# Design review: an antibody Fv against a Glutamicibacter glutaredoxin

The target is a glutaredoxin family protein from Glutamicibacter. The site covers its cysteine-bearing loop, the following helix and neighbouring surfaces.

Target sequence: MSKLVTLYTKPGSCGQCTSTRRSLDGAKIPYQEIVVNPSDKQSIDELKLIAKKLGEPETMPYVMVLDLDTEDTDGWFGYRPDKIDALELEIAGMPGGQE

Starting Fv: VH: EVQLVESGGGLVQPGGSLRLSCAASGFTFSDNVMNWVRQAPGKGLEWVGEIESTEYTTTTHYAESVKGRFTISRDDSKNSLYLQMNSLKTEDTAVYYCARDETYEEGDVIYDLGLDPWGQGTTVTVSS VL: DIVMTQTPLSLSVTPGQPASISCKSSQSLDVFPMDKELNWVLQKPGQSPQRLIYEISNRASGVPDRFSGSGSGTDFTLKISRVEAEDVGVYYCMQSLDLTTFGQGTKLEIK

Here is the predicted structure of the unmutated complex.
Amino acid sequence: MSKLVTLYTKPGSCGQCTSTRRSLDGAKIPYQEIVVNPSDKQSIDELKLIAKKLGEPETMPYVMVLDLDTEDTDGWFGYRPDKIDALELEIAGMPGGQE
Amino acid sequence: EVQLVESGGGLVQPGGSLRLSCAASGFTFSDNVMNWVRQAPGKGLEWVGEIESTEYTTTTHYAESVKGRFTISRDDSKNSLYLQMNSLKTEDTAVYYCARDETYEEGDVIYDLGLDPWGQGTTVTVSS
Amino acid sequence: DIVMTQTPLSLSVTPGQPASISCKSSQSLDVFPMDKELNWVLQKPGQSPQRLIYEISNRASGVPDRFSGSGSGTDFTLKISRVEAEDVGVYYCMQSLDLTTFGQGTKLEIK
């Protein structure tokens, strides 16, 4: 309830994007999807900086999680079912979820 | 025994319409991005478009040469992929293939294996 | 859109001799968000296309080890160490970084 999820994907073949969509939908986590054109150098450079800041690999998709209460942003790159499971618990207010 | 079978090709006049079908078997159709690729007589392969998995979201992308005229759809309950072709031109004359964008999942790691299998193709001829 | 340029467009090889096919992309395929989405496809005479190499260098199931793929950036190569009669057909490179595009194809024939 207090989280806003944005999914950044690329056009064309992206198995990690597909699996991430499937897992978010299965967890009933609503999200907005932004398709990033690989030739959009500004957007790609921004994603590279985010990956570096997070210590994450440069791969698609990027999942951004905005905490609406604290205004903190966090996220990950690639297919991370562990992160999605943890986010599902956190949204539900269950033990093991993160706030 | 993973198999794709195209059908619905034929002769049509310029400006006409035609609907192609692709029947899938031997895999979980709803999990895969599906593609249409065409090959004009004596020419190379040309990607036509793709449709994402319908289990979670349905998004299509098209080559510029067909955008606005062709529509890709799928019916996962019938394991079927479709290509609706409108406002056909002579340069749309080709063999049309469907192909699966195969992914392989090992634990949490996803591999993109490219297009496999391909169907046998169905021939569309656009001529007066 | 990314243009894929193959050379040569035609190749005639004596059986047992090596063959090499070049594929050049109009922009780098090694950059984020790309995970080396360069594939090779073979279309044998009278048949549908079939997967040969995925992710630059990985042989698809059933592909003999005389086939190898390599390259990075904009320059990619398919090599056949010893051409056999069953290798005849048209070879296509294919990128999937930005939608999907194919090279023009290289026709391999036996002398």

Numbering is sequential along each chain. Initially, the heavy chain meets target G12, S13 and the helix from G15 to D25, while the light chain covers target K10 and a hydrophobic patch around P38, I44 and M60. All structures are predicted, and each effect is judged by a computed interface score, with nothing measured in a lab.

## Step 1: heavy-chain E52D + D112Y

Heavy-chain E52 forms a salt bridge with target R21, and heavy-chain D112 hydrogen-bonds to the target G15 backbone. Mutating both is predicted to diminish binding sharply. The model cannot place the antibody reliably, leaving no contacts to interpret.

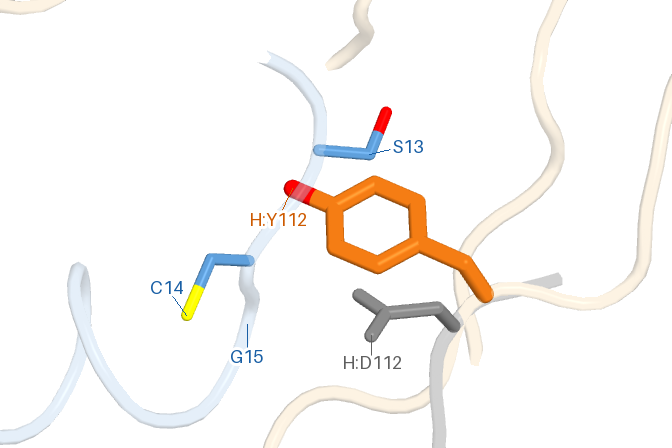
Heavy-chain D112Y beside target S13, C14 and G15, with the old side chain gray, the new one orange and target residues blue. In every panel, a dashed line is a polar contact in that particular model; the description keeps to bonds found in a majority of the models.

## Step 2: heavy-chain D31Q + light-chain P33M

Heavy-chain D31 grazes target T18 and R22, while light-chain P33 rests against target M60. The pair is far inferior by the score. No dependable complex emerges, and neither mutation can be singled out.

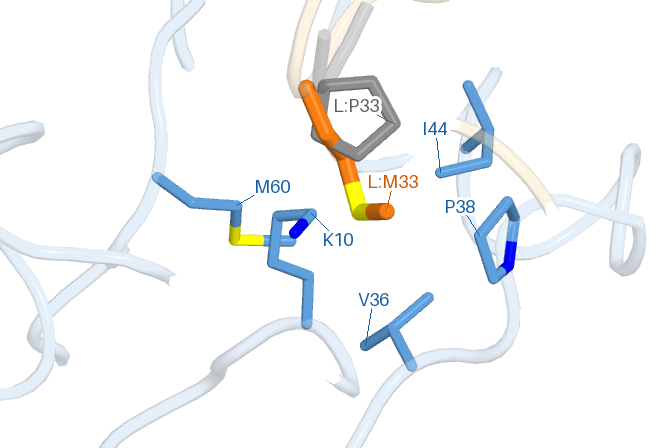
Light-chain P33M with target K10, P38, I44 and M60.

## Step 3: heavy-chain E52D

This mutation alone shortens the acid paired with target R21. The modelled interaction gets stronger, making this the running best. Aspartate bridges both target R21 and R22, the heavy-chain S30 and S53 backbones bond to R22, and heavy-chain T54 bonds to target D25. The shorter acid probably lets the loops settle against the helix, which points to D112Y as the problem in step 1.

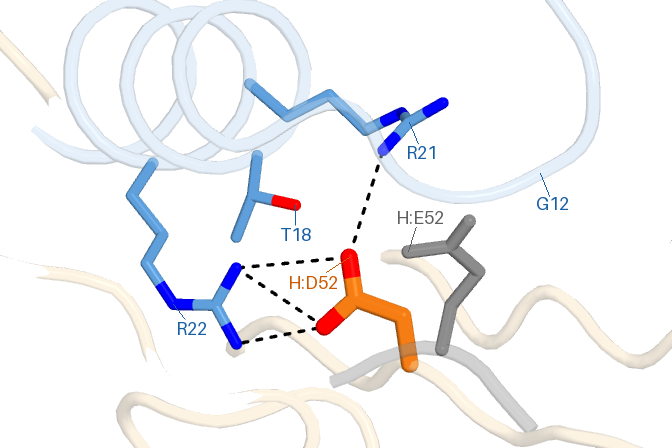
Heavy-chain E52D with target T18, R21 and R22.

## Step 4: light-chain D98L

Light-chain D98, in CDR-L3, lies against target P38. Leucine here is predicted to diminish binding. It keeps that contact, but light-chain F32 loses target L47, so the added hydrophobicity seems to buy nothing.

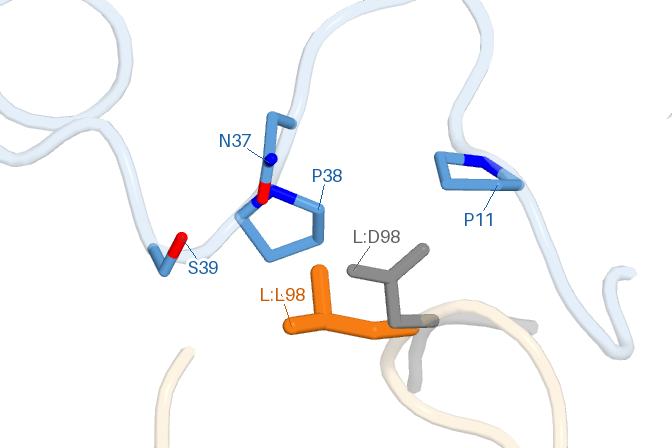
Light-chain D98L near target P11, P38 and S39.

## Step 5: heavy-chain I110L

In CDR-H3, I110 sits against target G15, Q16 and Y79. Its isomer is inferior by the score. Leucine touches the same residues, while light-chain E37 trades target S13 for a salt bridge with K10. Branching may matter, but the contacts offer no clear explanation.

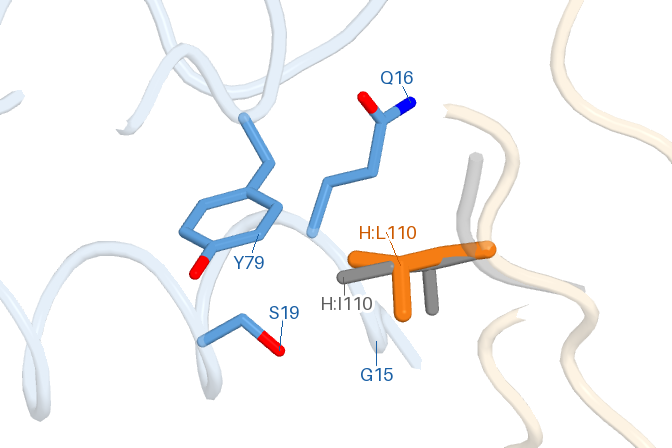
Heavy-chain I110L with target G15, Q16 and Y79.

## Step 6: light-chain V31Y

Light-chain V31 has no consistent target partner. Tyrosine leaves predicted binding about the same and is not kept. It reaches target K10, P38, I44 and M60 and bonds with V36 and K48. Losses may offset this, including the backbone bond from light-chain L97 to target K10.

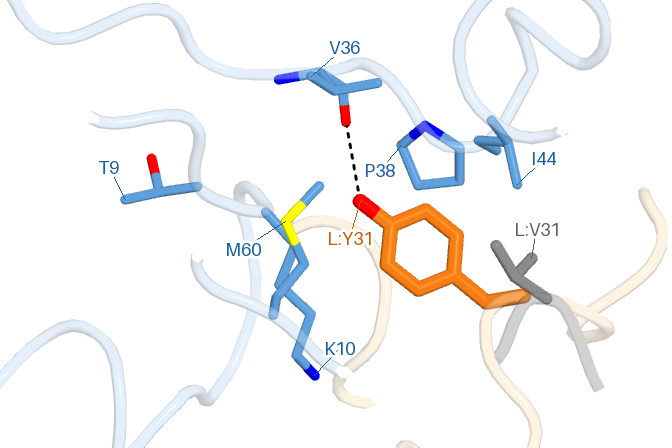
Light-chain V31Y among target K10, V36, P38, I44 and M60.

## Step 7: light-chain D98S

Serine replaces the aspartate beside target P38. The change is predicted to boost binding and joins heavy-chain E52D in the running best. The P38 contact persists, and heavy-chain D112 gains packing against target S13. A small, neutral, polar residue may fit here more easily than an acid or leucine.

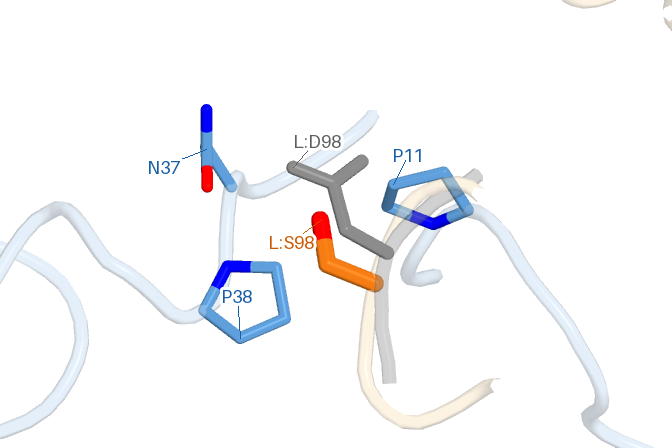
Light-chain D98S near target P11, N37 and P38.

## Step 8: heavy-chain D112R

Heavy-chain D112 now nestles against target S13, hydrogen-bonding to it and to the G15 backbone. With arginine, the modelled interaction gets much weaker. Both bonds vanish, and the new side chain touches target C14 with its positive charge near K10. Lost bonding and repulsion probably both contribute.

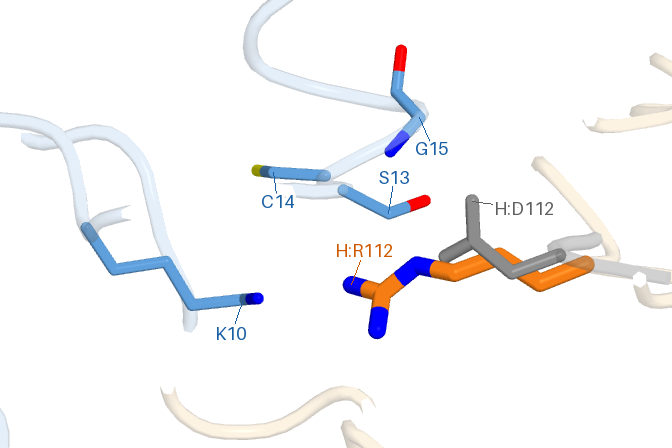
Heavy-chain D112R with target K10, S13, C14 and G15.

## Step 9: heavy-chain D112L

The same aspartate, bonded to target S13 and G15, becomes a similarly shaped but nonpolar leucine. This design is far inferior by the score. Leucine only brushes those residues, suggesting that losing the polar contacts is costly even without repulsion.

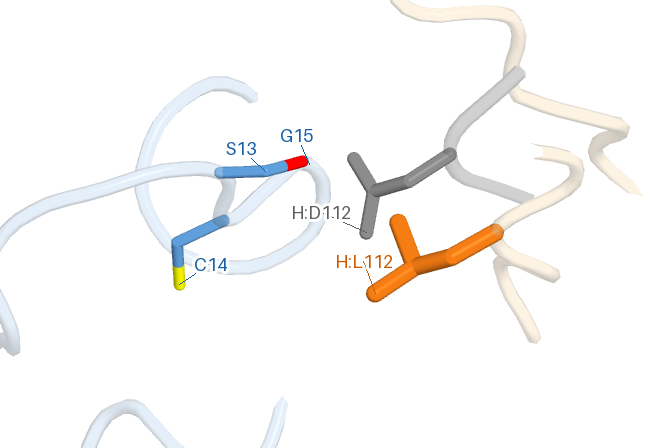
Heavy-chain D112L beside target S13, C14 and G15.

## Step 10: light-chain F32Y

Light-chain F32 contacts target I44, L47, K48, E58, T59, M60 and F77. Adding a hydroxyl is predicted to diminish binding. Tyrosine bonds to the target V36 backbone and touches K10, I44 and M60, while several heavy-chain hydrogen bonds disappear. Satisfying the hydroxyl may pull the ring from its broad hydrophobic seat.

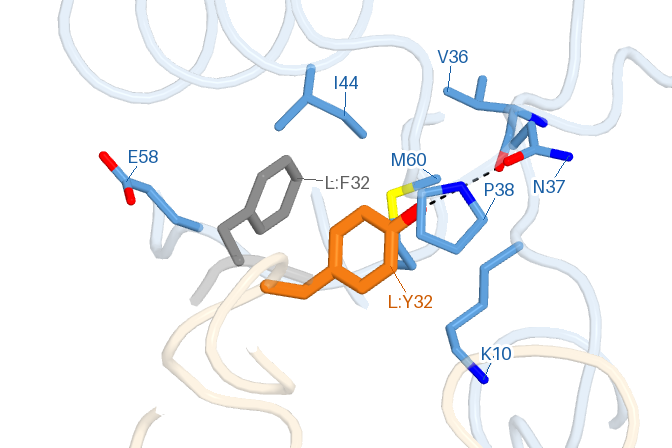
Light-chain F32Y among target K10, V36, I44 and M60.

## Step 11: heavy-chain T54R

Heavy-chain T54 lies against target R21 and R22 and bonds to D25. The modelled interaction gets weaker with arginine. It forms a salt bridge with target E33 but sits close to R21, and heavy-chain D52 loses its bridge to target R22. Extra positive charge probably suits this basic patch poorly.

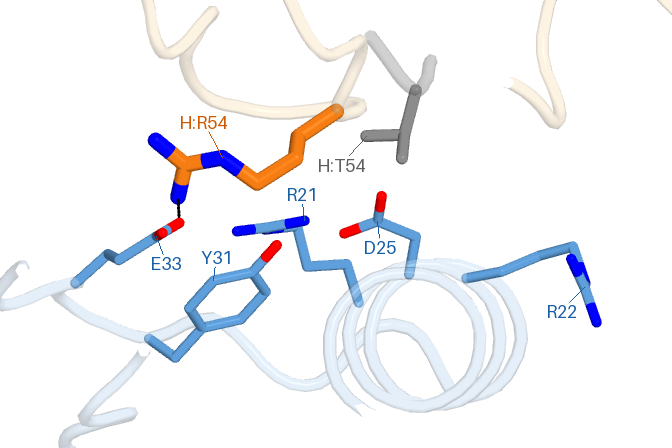
Heavy-chain T54R with target R21, R22, D25 and E33.

## Step 12: heavy-chain D108G + D112Y

Heavy-chain D108 skims target Y79 and P81, while heavy-chain D112 holds target S13 and G15. By the score, the double mutant is greatly inferior. Its placement is too uncertain to read, though the single mutations at heavy-chain 112 make D112Y the likelier cause.

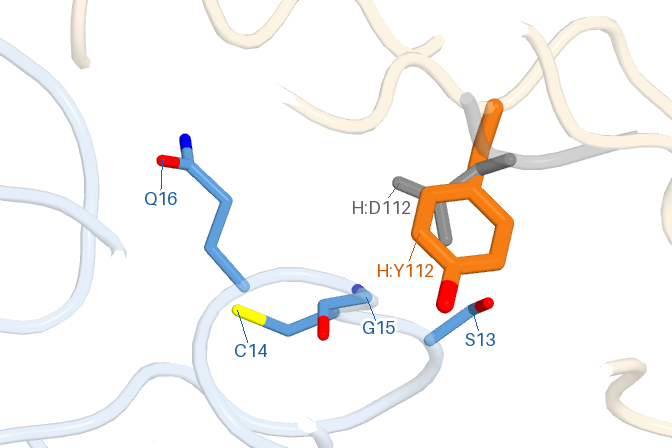
Heavy-chain D112Y near target S13, C14, G15 and Q16.

## Step 13: heavy-chain D52Q + T54S

Heavy-chain D52 bridges target R21 and R22, and heavy-chain T54 touches both while bonding to target D25. Together the mutations are predicted to diminish binding. Glutamine hydrogen-bonds to target R21, and serine turns to target Y31. Losing the salt bridges is a plausible cause, but neither mutation is tested alone.

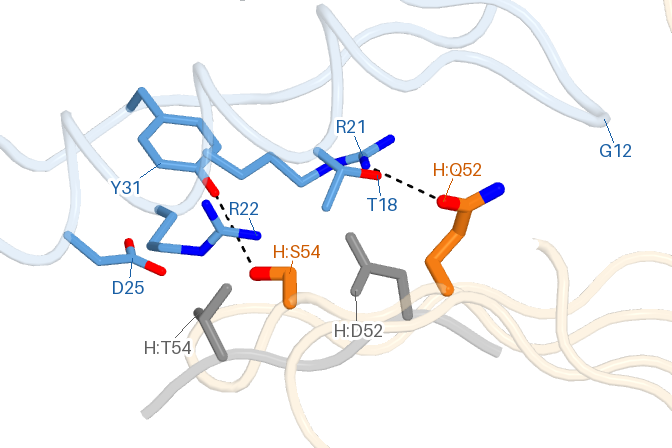
Heavy-chain D52Q + T54S with target R21, R22, D25 and Y31.

## Step 14: light-chain S98I

Isoleucine replaces the serine against target P38. The modelled interaction weakens. P38 stays in contact, but heavy-chain D112 and light-chain E37 lose their packing against target S13. As with leucine, hydrophobic bulk here seems to disturb contacts elsewhere.

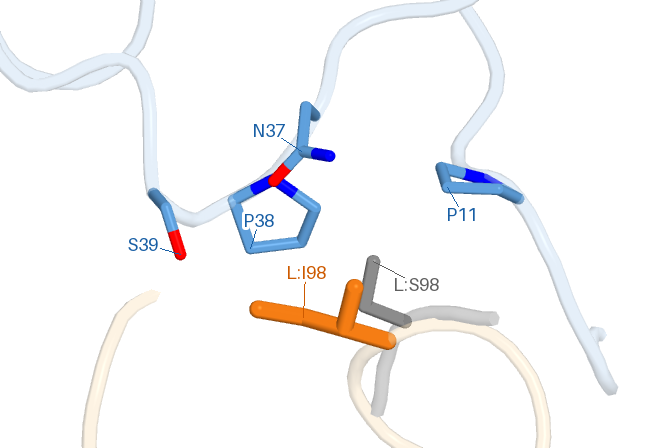
Light-chain S98I near target P11, P38 and S39.

## Step 15: heavy-chain V33Y

Heavy-chain V33 makes only glancing contact with target T18. Tyrosine is predicted to diminish binding severely. It reaches target S13 and bonds to R21, but CDR-H2 loses its salt bridge to target R22 and packing against D25. Despite gains elsewhere, the ring may crowd that loop out of position.

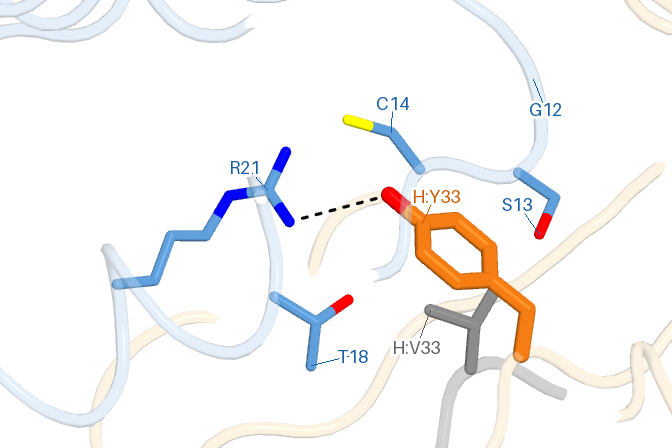
Heavy-chain V33Y with target S13, T18 and R21.

## Step 16: heavy-chain D112L + light-chain P33E

Heavy-chain D112 bonds to target S13 and G15, and light-chain P33 now touches target K10, P38 and M60. The modelled interaction becomes far weaker. Leucine scarcely reaches target G15, and glutamate sits near the like-charged target E58. Given step 9, D112L could account for the drop by itself.

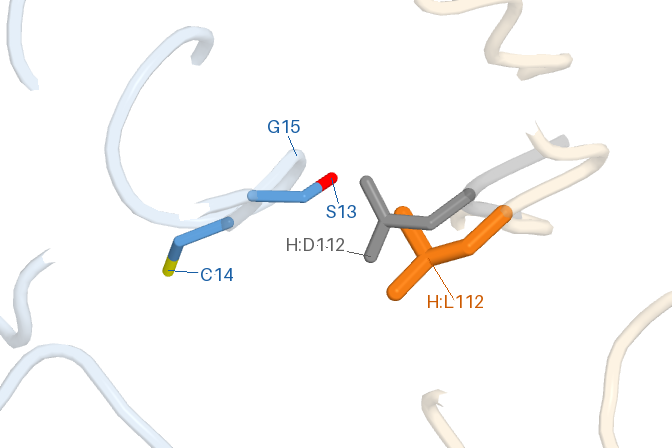
Heavy-chain D112L with target S13, C14 and G15.

## Step 17: light-chain P33E + L99V

Light-chain P33 contacts target K10, P38 and M60, while light-chain L99 rests on target P11. The pair is superior by the score and is carried forward. Valine retains P11, while glutamate lies against target P57 and E58, making a backbone-to-backbone hydrogen bond with E58. Proline lacks a backbone NH, so replacing it may permit bonding that outweighs the charge repulsion. The credit cannot be divided between the mutations.

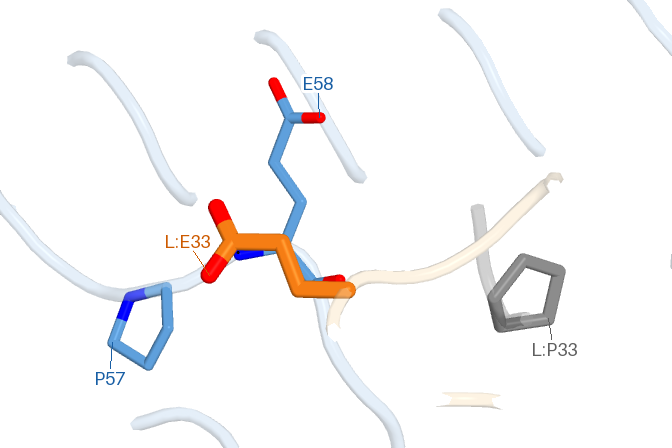
Light-chain P33E beside target P57 and E58, with the old binder laid onto the new pose.

## Step 18: heavy-chain N32Q + E50T

Heavy-chain N32 grazes target R22, and heavy-chain E50 bonds to the target G12 backbone. This combination is predicted to diminish binding. Glutamine remains peripheral, and threonine finds no lasting partner. The missing G12 bond is the likelier cause, although the pair does not isolate it.

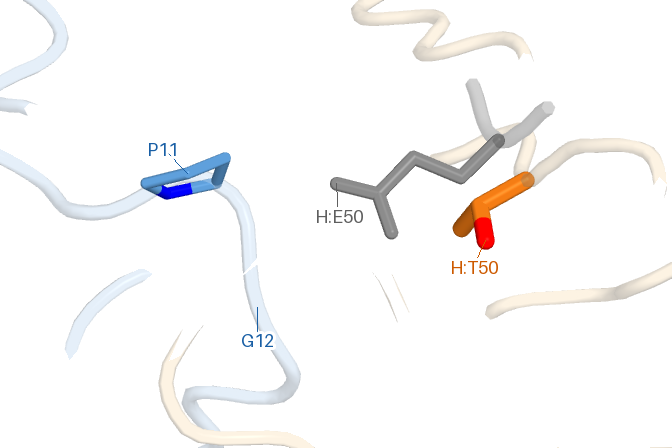
Heavy-chain E50T near target P11 and G12.

## Heavy-chain E52D with light-chain P33E + D98S + L99V

The best design carries the mutations from steps 3, 7 and 17. It is far superior to the start by the score, and its interface is confidently predicted.

Final Fv: VH: EVQLVESGGGLVQPGGSLRLSCAASGFTFSDNVMNWVRQAPGKGLEWVGEIDSTEYTTTTHYAESVKGRFTISRDDSKNSLYLQMNSLKTEDTAVYYCARDETYEEGDVIYDLGLDPWGQGTTVTVSS VL: DIVMTQTPLSLSVTPGQPASISCKSSQSLDVFEMDKELNWVLQKPGQSPQRLIYEISNRASGVPDRFSGSGSGTDFTLKISRVEAEDVGVYYCMQSLSVTTFGQGTKLEIK

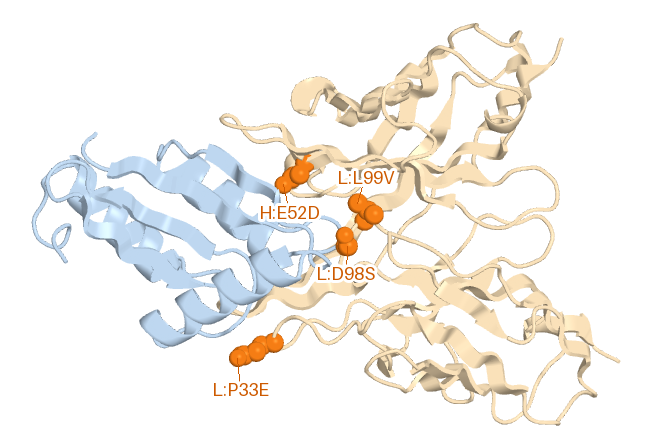
The whole final complex, with the target pale blue, the binder pale orange and side chains that differ from the start as orange spheres.

## What this target wants from a binder

The predictions favor heavy-chain acids at two places. Aspartate at 112 bonds to target S13 and G15, and every design replacing it scores far worse. Aspartate at 52 pairs with target R21 and R22, outperforming the longer glutamate. More tentatively, heavy-chain E50 is worth keeping against target G12.

Hydrophobic contacts appear sensitive to shape: the model prefers isoleucine at heavy-chain 110, against target Q16 and Y79, and phenylalanine at light-chain 32, against target I44 and M60. It also favors a small polar serine at light-chain 98, beside target P38, and light-chain E33 and V99 as a pair.

The predictions argue against arginine at heavy-chain 54 or 112, near the target's own positive charges, a large ring at heavy-chain 33, and hydrophobic bulk at light-chain 98. Larger side chains often find new contacts here, but those bring no predicted benefit when they displace established ones.